Substitutions in an antibody Fv against an SCP2 domain protein

The target is an SCP2 domain-containing protein from Myxococcota, possibly one domain of a longer chain. The site is mostly helical, with a few loop residues.

Target sequence: MAETREFFEKYMPEKLVEKPNLVNEVKAVFRFDVTGAGIWVIDLKTPPGAVSEVVGDPPPADCVITVGKADWETVLDKPSYAMQLFMTGKLKASNIGLAMALQKILG

Starting Fv: VH: EVQLVESGGDLVKPGGSLKLSCAASRFTFSSNAMSWVRQTPDKRLEWVATIFVDSSQTYYPDSVKGRFTISRDNAKNTLYLQMSSLRSEDTAMYYCARILPGDGIYWGQGTSVTVSS VL: DVVMTQTPLSLPVSLGDQASISCRSSQSVGPDDIFTLLHWYLQKPGQSPKVLMYKISNRASGVSDRFSGSGSGTDFTLKISRVEAEDLGVYFCSQRNLRSQTFGAGTKLELK

Computed backbone of the complex, before any changes:
Amino acid sequence: MAETREFFEKYMPEKLVEKPNLVNEVKAVFRFDVTGAGIWVIDLKTPPGAVSEVVGDPPPADCVITVGKADWETVLDKPSYAMQLFMTGKLKASNIGLAMALQKILG
Amino acid sequence: EVQLVESGGDLVKPGGSLKLSCAASRFTFSSNAMSWVRQTPDKRLEWVATIFVDSSQTYYPDSVKGRFTISRDNAKNTLYLQMSSLRSEDTAMYYCARILPGDGIYWGQGTSVTVSS
Amino acid sequence: DVVMTQTPLSLPVSLGDQASISCRSSQSVGPDDIFTLLHWYLQKPGQSPKVLMYKISNRASGVSDRFSGSGSGTDFTLKISRVEAEDLGVYFCSQRNLRSQTFGAGTKLELK
């Protein structure tokens, strides 16, 4: 899954249908600020879960993930790259524990 | 060749303070997360601190949290470990370490700290 | 809190022997984990530790193909097909995540 819009608009919605208990397992709202592409919210707090693109002011979230488009698409292609991006500050998460929990569920 | 040279190790009394330094060269220090790892006299290895590139993200085990502070000066290519409230169990060889994400860590030469009355 | 348990703590060998070192983690490490990684380090006498194997089965640069790493879940193994004198020292397994790192107690590979 190498394209940003395809991840948020196709892969994640399909994953929510495939795994209907994700909300009960995670109970958090994630906001992805993808520089050069857009801002998306993955709501795993309100059943049955939802993915939406932000139009206007970004809403608050339990975990805000910030990353550039090119780096994000590299992570979609090779997930292990995310550790390097975290340690160099190119990928930021406001709650690292929630980010790690999300990776284990999607993985 | 990557080079990490630790300094500042000394003999100190319990309750004392000490600041360790690590001079880094032959790699882009400002692009690497760094850590301190210690080796106790029984040869066991124990992680003591990690700092990410932007210095805002630091992590410690419970055994040193609140007593040790890791910091870095990217302009000087130098990593620091400020130690306070030292205890006899803090006696160890202290290694500066470059973190290679996915590949483990690259260790320096070490500096010796002894906490004794 | 991750605990790494190495066995044996001492492994006497003759040169040319096969050697096997075991490492058990209190938490699972899957092959697709990107934030929890298992590594092996070798500390030769009088030296600081050096990376030997990373991400379970990958050899660090310059490491002989006599070394192989395997395992999944909680059980991991480092094997040496033919021990040479330069292999002597203490082997540590380690589990590392974004926030923390833990090491096994070490296995001393030494001549009989």
């Amino acid at each position: 899954m190498a394209e940003t819009r395809e991840f948020f608009e196709k892969y994640m919605p399909e994953k929510l249908v495939e795994k209907p208990n994700l909300v009960n397992e995670v109970k958090a709202v994630f906001r992805f600020d993808v520089t050069g592409a857009g801002i998306w919210v993955i709501d795993l707090k309100t059943p049955p879960g939802a993915v939406s693109e932000v139009v206007g002011d970004p809403p608050p979230a339990d975990c805000v993930i910030t990353v550039g488009k090119a780096d994000w698409e590299t992570v979609l292609d090779k997930p292990s790259y995310a550790m390097q991006l975290f340690m160099t500050g190119k990928l930021k998460a406001s709650n690292i524990g929630l980010a790690m929990a999300l990776q284990k569920i999607l993985g | 060749e990557v080079q990490l040279v630790e300094s500042g190790g000394d003999l100190v009394k319990p309750g004392g303070s000490l600041k360790l330094s690590c001079a880094a060269s032959r790699f882009t220090f400002s692009s690497n997360a760094m850590s301190w790892v210690r080796q106790t006299p029984d040869k066991r290895l124990e992680w003591v601190a990690t700092i990410f590139v932007d210095s805002s993200q630091t992590y410690y085990p419970d055994s040193v949290k609140g007593r040790f502070t890791i910091s870095r000066d990217n302009a000087k290519n130098t990593l620091y470990l400020q130690m306070s409230s030292l205890r006899s169990e803090d006696t160890a060889m202290y290694y500066c370490a470059r973190i290679l994400p996915g590949d483990g860590i690259y260790w320096g030469q070490g500096t010796s700290v002894t906490v004794s009355s | 809190d991750v605990v790494m348990t190495q066995t044996p703590l001492s492994l006497p060998v003759s040169l040319g022997d096969q050697a096997s070192i075991s490492c058990r983690s209190s938490q699972s490490v899957g092959p697709d984990d990107i934030f929890t990684l298992l590594h092996w380090y070798l500390q030769k006498p009088g030296q600081s530790p050096k990376v030997l194997m990373y991400k379970i089965s990958n050899r660090a640069s310059g490491v002989s193909d006599r070394f192989s790493g395997s395992g999944s879940g909680t059980d991991f193994t480092l094997k040496i097909s033919r021990v040479e004198a330069e292999d002597l020292g203490v082997y540590f397994c380690s589990q590392r995540n974004l926030r923390s790192q833990t090491f096994g107690a070490g296995t001393k590979l030494e001549l009989k």

Numbering runs sequentially along each chain, not by an antibody scheme. Binder residues are marked VH or VL, and all others belong to the target. Every structure and outcome here comes from computer prediction, and none from an assay. Each design is compared with the template, the best design up to that point.

1. Q: VH F52 in CDR-H2 lies against target F86 and M87. What does VH F52->M do? A: The design ranks lower than the starting Fv. It cannot be placed on the target with confidence, so its contacts are unknown. A flexible methionine may be a poor stand-in for the flat ring.

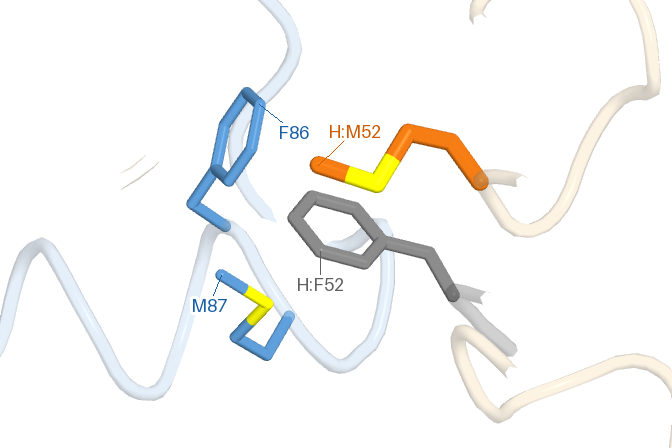
VH F52->M near target F86 and M87, with the old side chain gray, the new one orange and target residues blue. Here and below, any dashes link polar atoms that lie close in one sampled model; only those that persist from model to model count as bonds in the text.

2. Q: VH G102 in CDR-H3 only grazes target M83. How does VH G102->D fare? A: It is predicted to improve binding and becomes the template. The aspartate makes no consistent contact, but VL D33 now meets target K104, and VL I34 gains a backbone hydrogen bond to Q103. The benefit is probably indirect, perhaps through loop shape.

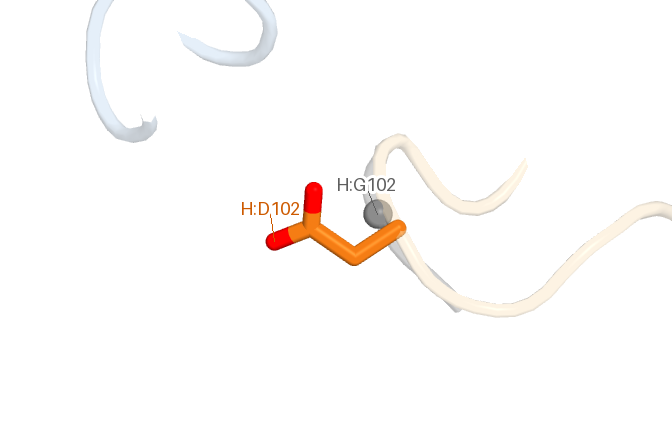
VH G102->D, with no target residue near enough to be drawn.

3. Q: VH P101 in CDR-H3 rests on target M83 and Q84. What follows from VH P101->F? A: The design ranks far lower, and no reliable pose emerges. Proline is compact and restrains the backbone, so phenylalanine may both crowd the helix and loosen the loop.

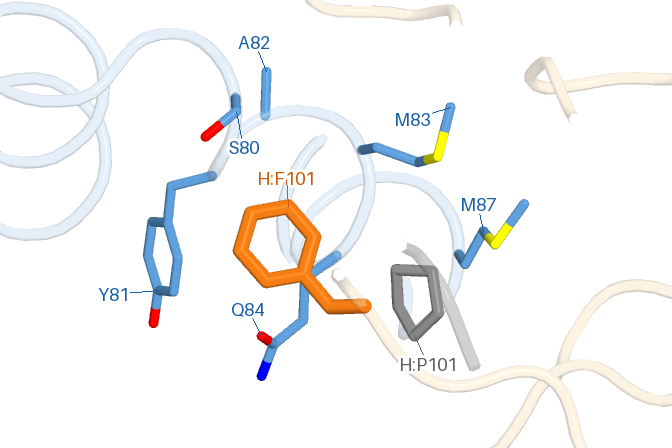
VH P101->F beside target S80 to Q84 and M87.

4. Q: VL D33 in CDR-L1 touches target K104. What is the effect of VL D33->G? A: The predicted effect is negative. Glycine only brushes Q103, VL D32 and VL I34 lose their backbone hydrogen bonds to that residue, and VL D32 leaves G107. New contacts with L106, L102 and M87 do not compensate. A more flexible loop may hold the helix less well.

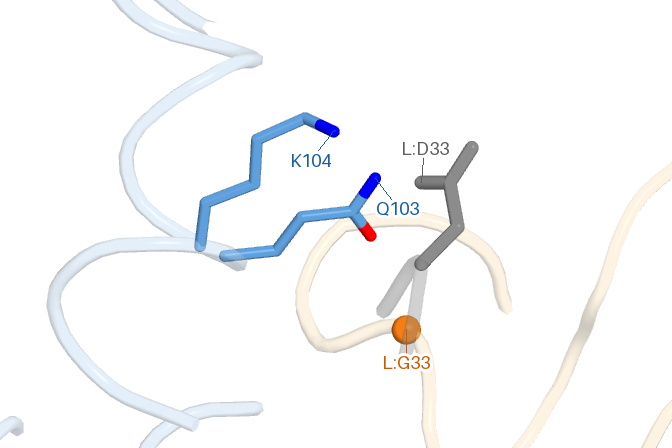
VL D33->G near target Q103 and K104.

5. Q: VH A33 in CDR-H1 contacts target M87, and VL R99 in CDR-L3 contacts I96. How does VH A33->W/VL R99->P rank? A: Far below the template, with no dependable placement. Tryptophan could crowd M87 and proline could distort CDR-L3, but their effects cannot be separated.

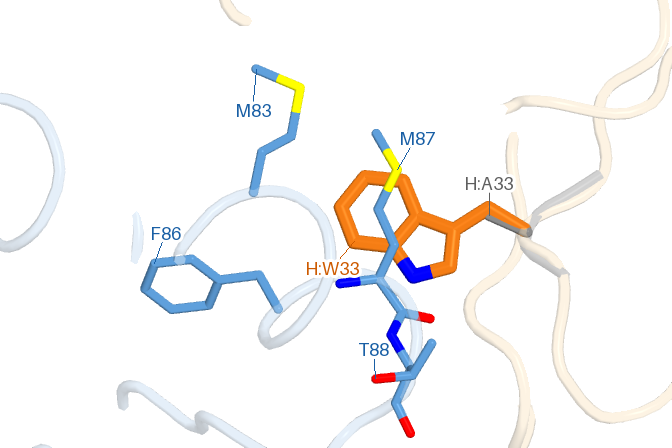
VH A33->W near target M83, F86, M87 and T88, with the variant laid onto the earlier design's pose.

6. Q: VH D54 in CDR-H2 forms a salt bridge with target K92, and VL L37 in CDR-L1 lies against M83. What does VH D54->T/VL L37->M bring? A: It is predicted to impair binding greatly, and the pose becomes uncertain. Threonine cannot form the salt bridge and methionine is more flexible than leucine, so either could be responsible.

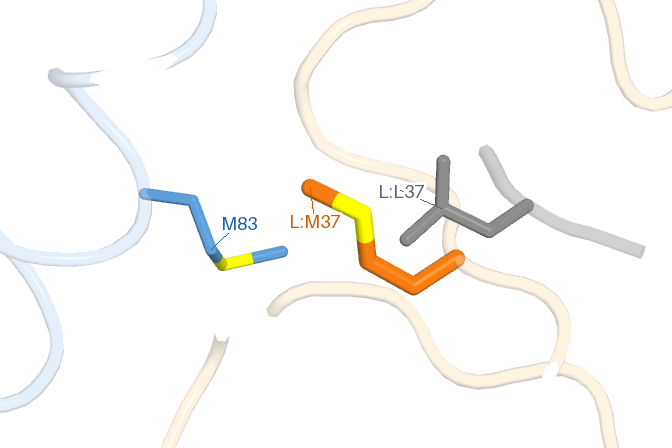
VL L37->M beside target M83.

7. Q: VH S31 in CDR-H1 grazes target T88, while VL R99 touches I96. What about VH S31->D/VL R99->I? A: This design ranks higher and is the new template. The aspartate still only skims T88, and the isoleucine settles against M100. CDR-L1 contacts shift, with VL D33 and VL F35 gaining at Q103 while VL D32 loses its hold. A nonpolar side chain plausibly suits M100, though this pair isolates neither substitution.

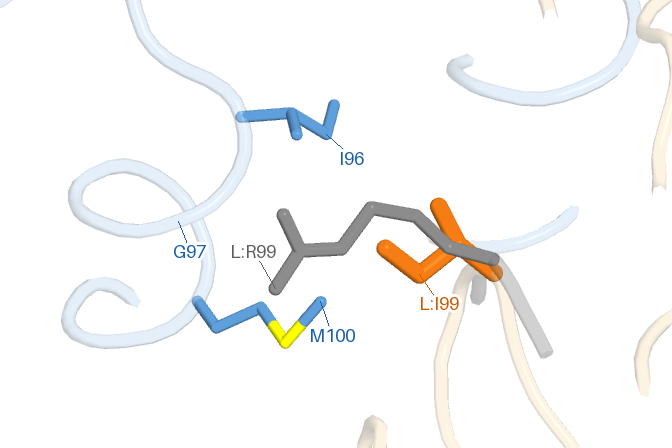
VL R99->I near target I96, G97 and M100.

8. Q: VH F52 still lies against target F86 and M87. What does VH F52->M do in this template? A: It ranks lower. Methionine makes only glancing contact with F86, M87 and I96, while VH A33 loses its contact with M87 and VH V53 its backbone hydrogen bond there. The ring seems to help seat its neighbors too.

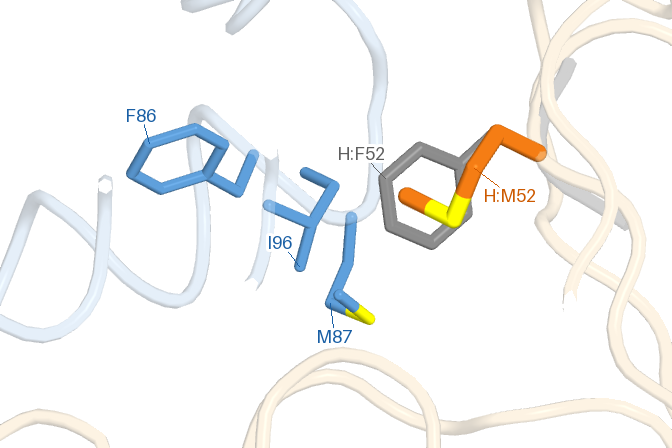
VH F52->M near target F86, M87 and I96, with the old binder laid onto the new pose.

9. Q: VH D102 brushes target S80, and VL R96 in CDR-L3 brushes M83 and M87. How does VH D102->F/VL R96->F compare? A: The ranking is about the same, and the template stays. VH F102 presses on S80 and M83, and VL F96 on M83 and M87, but VL N97 loses M100. The rings evidently fit, although gains and losses may cancel.

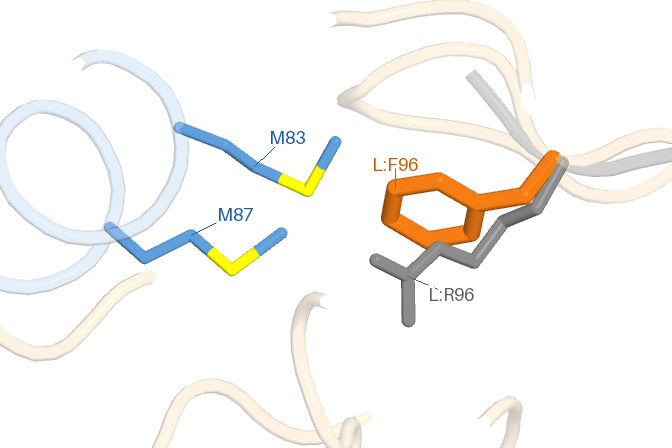
VL R96->F beside target M83 and M87.

10. Q: VH A33 sits against target M87. What happens with VH A33->F? A: The predicted effect is negative. The new ring reaches F86 and M87, but VH F52 leaves both for I96, and VH V53 loses its backbone hydrogen bond to M87. The larger side chain appears to displace VH F52, which could also apply to the tryptophan in design 5.

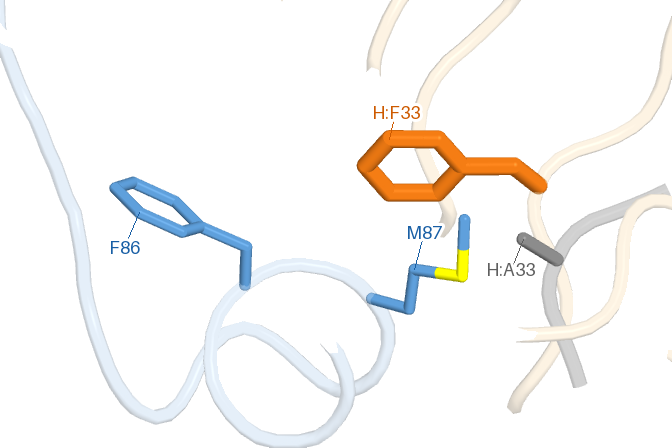
VH A33->F near target F86 and M87.

11. Q: VH I99 in CDR-H3 also contacts target M87. What does VH I99->P do? A: It is predicted to improve binding and is carried forward. Proline itself hardly meets M87, whose backbone now hydrogen-bonds to VH A33 instead of VH V53. VH F52 trades F86 for I96, and VH V53 trades T88 for G89. A smaller, stiffer residue may let the VH loops settle differently around M87.

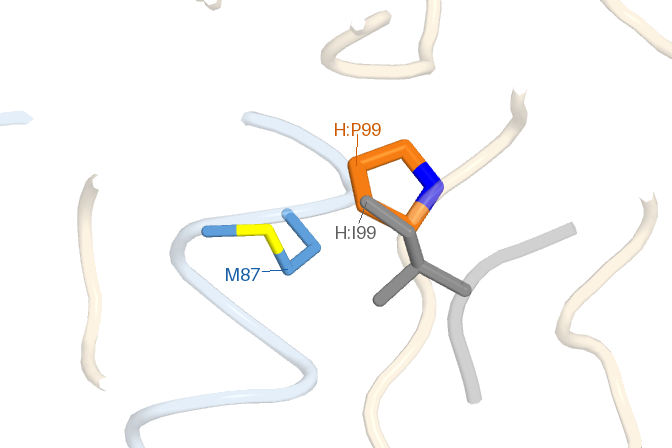
VH I99->P beside target M87.

12. Q: VH D31 skims target M87, T88 and G89, while VL L98 in CDR-L3 lies among F86, M87, I96 and M100. Where does VH D31->G/VL L98->I rank? A: About level with the template, which is kept. Glycine remains peripheral, and isoleucine touches M83 in place of M87 while keeping the rest. VH V53 gains T88, but VH Y59 loses a hydrogen bond to the I96 backbone and VL R96 leaves M83. A similar nonpolar side chain seems tolerable here.

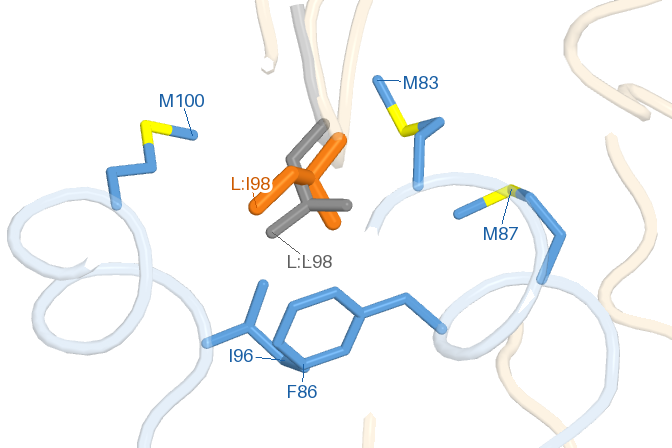
VL L98->I among target M83, F86, M87, I96 and M100.

13. Q: VL R96 now rests on target M83. What is the result of VL R96->E? A: The design ranks lower. Glutamate only grazes M83, and VL F35 loses L102, although VL D33 gains K104. Arginine's long chain, like the ring in design 9, can probably cover methionine better than a shorter acid can.

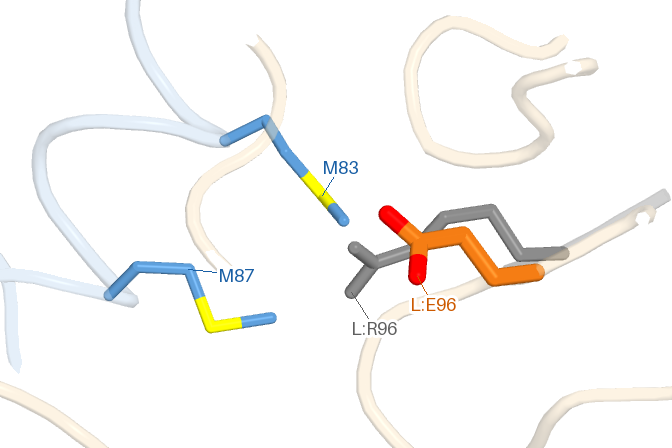
VL R96->E near target M83 and M87.

14. Q: VL I99 contacts target I96 and M100. How does VL I99->K fare? A: It is predicted to impair binding. Lysine keeps I96 but not M100, VH Q57 and VH Y59 each lose a contact with I96, and VL F35 leaves L102. This patch seems to prefer a branched hydrocarbon to a charged chain, in keeping with design 7.

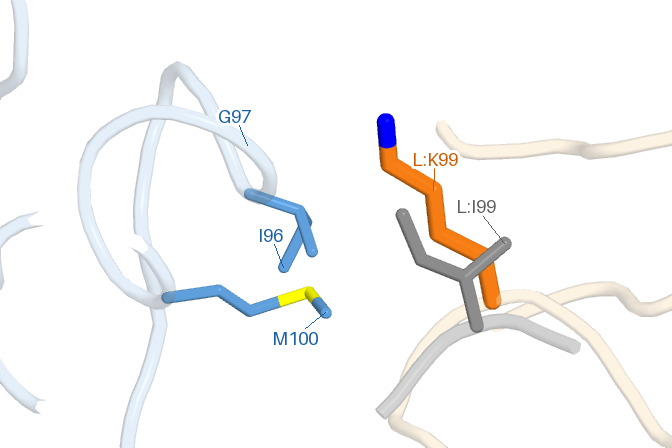
VL I99->K near target I96, G97 and M100.

15. Q: VH F52 touches target M87 and I96, and VH P101 touches M83, Q84 and M87. What comes of VH F52->W/VH P101->H? A: The predicted effect is strongly negative. Tryptophan keeps only I96, histidine just brushes M87, and VH Y59 loses its hydrogen bond to I96. Both rings may be too bulky, but the loss cannot be assigned to either alone.

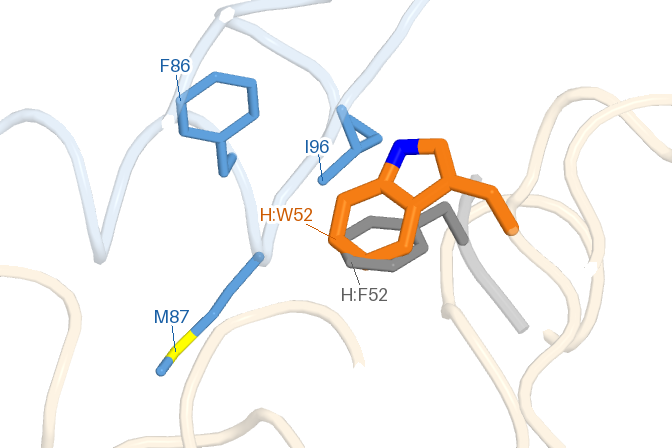
VH F52->W near target F86, M87 and I96.

16. Q: VH Q57 in CDR-H2 touches target I96 and hydrogen-bonds to the backbone of A93 and I96. VL I34 in CDR-L1 meets P79, S80 and Q103, with a backbone hydrogen bond to the last. What does VH Q57->E/VL I34->W do? A: It ranks far lower. Glutamate still touches I96, but its hydrogen bonds are gone, as is that of VH Y59. Tryptophan reaches W72, V75, P79, A82 and L106 while giving up S80 and Q103. Lost hydrogen bonds may outweigh the broader packing, since glutamate lacks glutamine's donor group, but either substitution could be at fault.

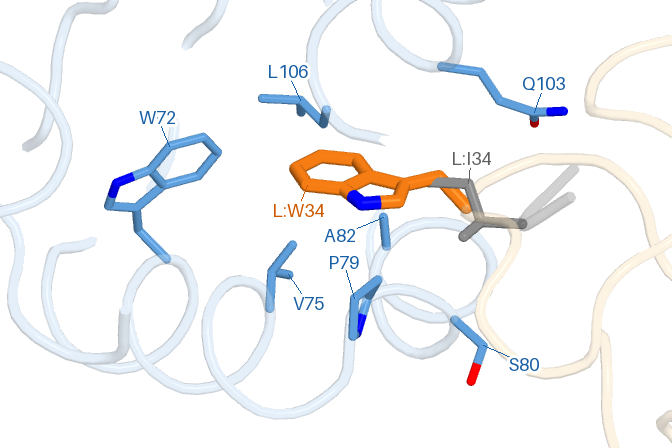
VL I34->W among target W72, V75, P79, S80, A82, Q103 and L106.

17. Q: VL N97 in CDR-L3 lies against target M100. What follows from VL N97->E? A: The design falls below the template. Glutamate only skims M83 and M100, VH Y59 loses its hydrogen bond to I96, and VL F35 loses L102. A new salt bridge between VL D33 and K104 is not enough. A charge probably sits poorly beside these methionines.

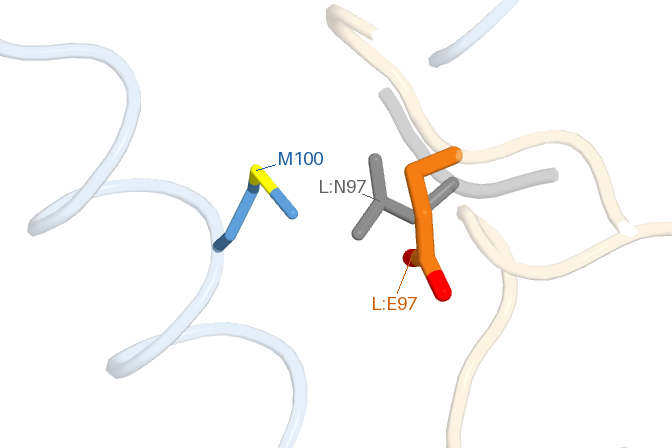
VL N97->E beside target M100.

18. Q: VL I99 rests against target I96 and M100. What is the effect of VL I99->D? A: It is predicted to impair binding. Aspartate makes only faint contact with I96 and G97 and leaves M100. Taken with the lysine result, this suggests that the position favors nonpolar bulk over either charge.

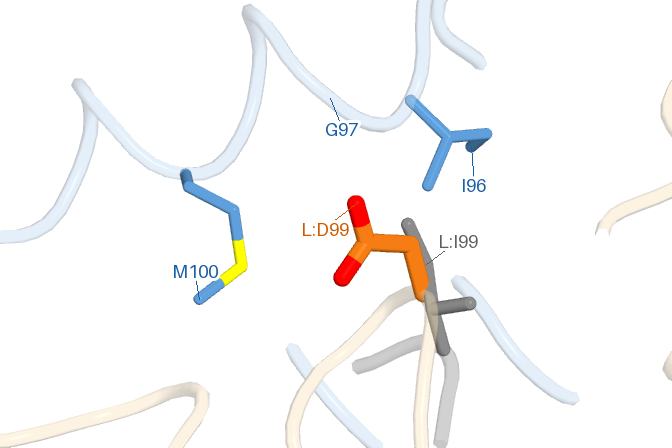
VL I99->D near target I96, G97 and M100.

The best design overall is design 11, which carries VH S31->D/VH I99->P/VH G102->D/VL R99->I. It ranks far higher than the starting Fv, and its interface is modelled with confidence.

Final Fv: VH: EVQLVESGGDLVKPGGSLKLSCAASRFTFSDNAMSWVRQTPDKRLEWVATIFVDSSQTYYPDSVKGRFTISRDNAKNTLYLQMSSLRSEDTAMYYCARPLPDDGIYWGQGTSVTVSS VL: DVVMTQTPLSLPVSLGDQASISCRSSQSVGPDDIFTLLHWYLQKPGQSPKVLMYKISNRASGVSDRFSGSGSGTDFTLKISRVEAEDLGVYFCSQRNLISQTFGAGTKLELK

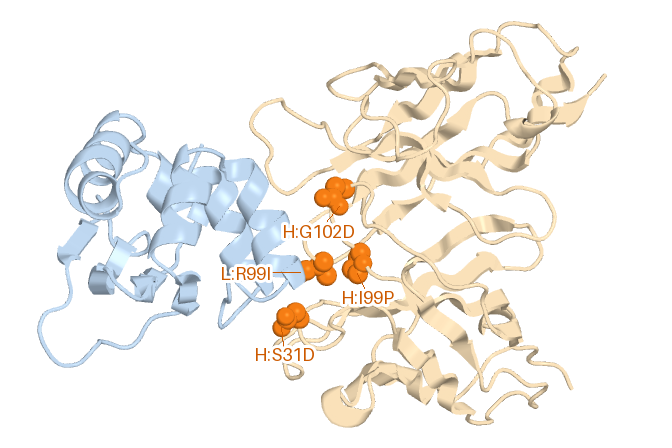
The whole final complex, with the target pale blue, the binder pale orange and side chains that differ from the start as orange spheres.

The predictions favor close nonpolar cover of target M83, F86, M87, I96 and M100. VL F35 spans the helices, VL L37 and the long chain of VL R96 meet M83, and VL L98 and VL I99 supply branched hydrocarbon at I96 and M100, with neutral VL N97 alongside. Around M87, they favor a small residue at VH 33, phenylalanine at VH 52 and proline at VH 101. Proline at VH 99 and aspartate at VH 102 seem to help indirectly.

Hydrogen bonds complete the modelled interface: VH A33 to the M87 backbone, VH Q57 to the backbone of A93 and I96, VH Y59 to that of I96, and VL I34 to Q103. The predictions argue against large rings at VH 33 or VH 101, methionine at VH 52, glycine at VL 33, glutamate at VL 96 or VL 97, and either charge at VL 99. Added contacts alone are a poor guide when they disturb the existing ones.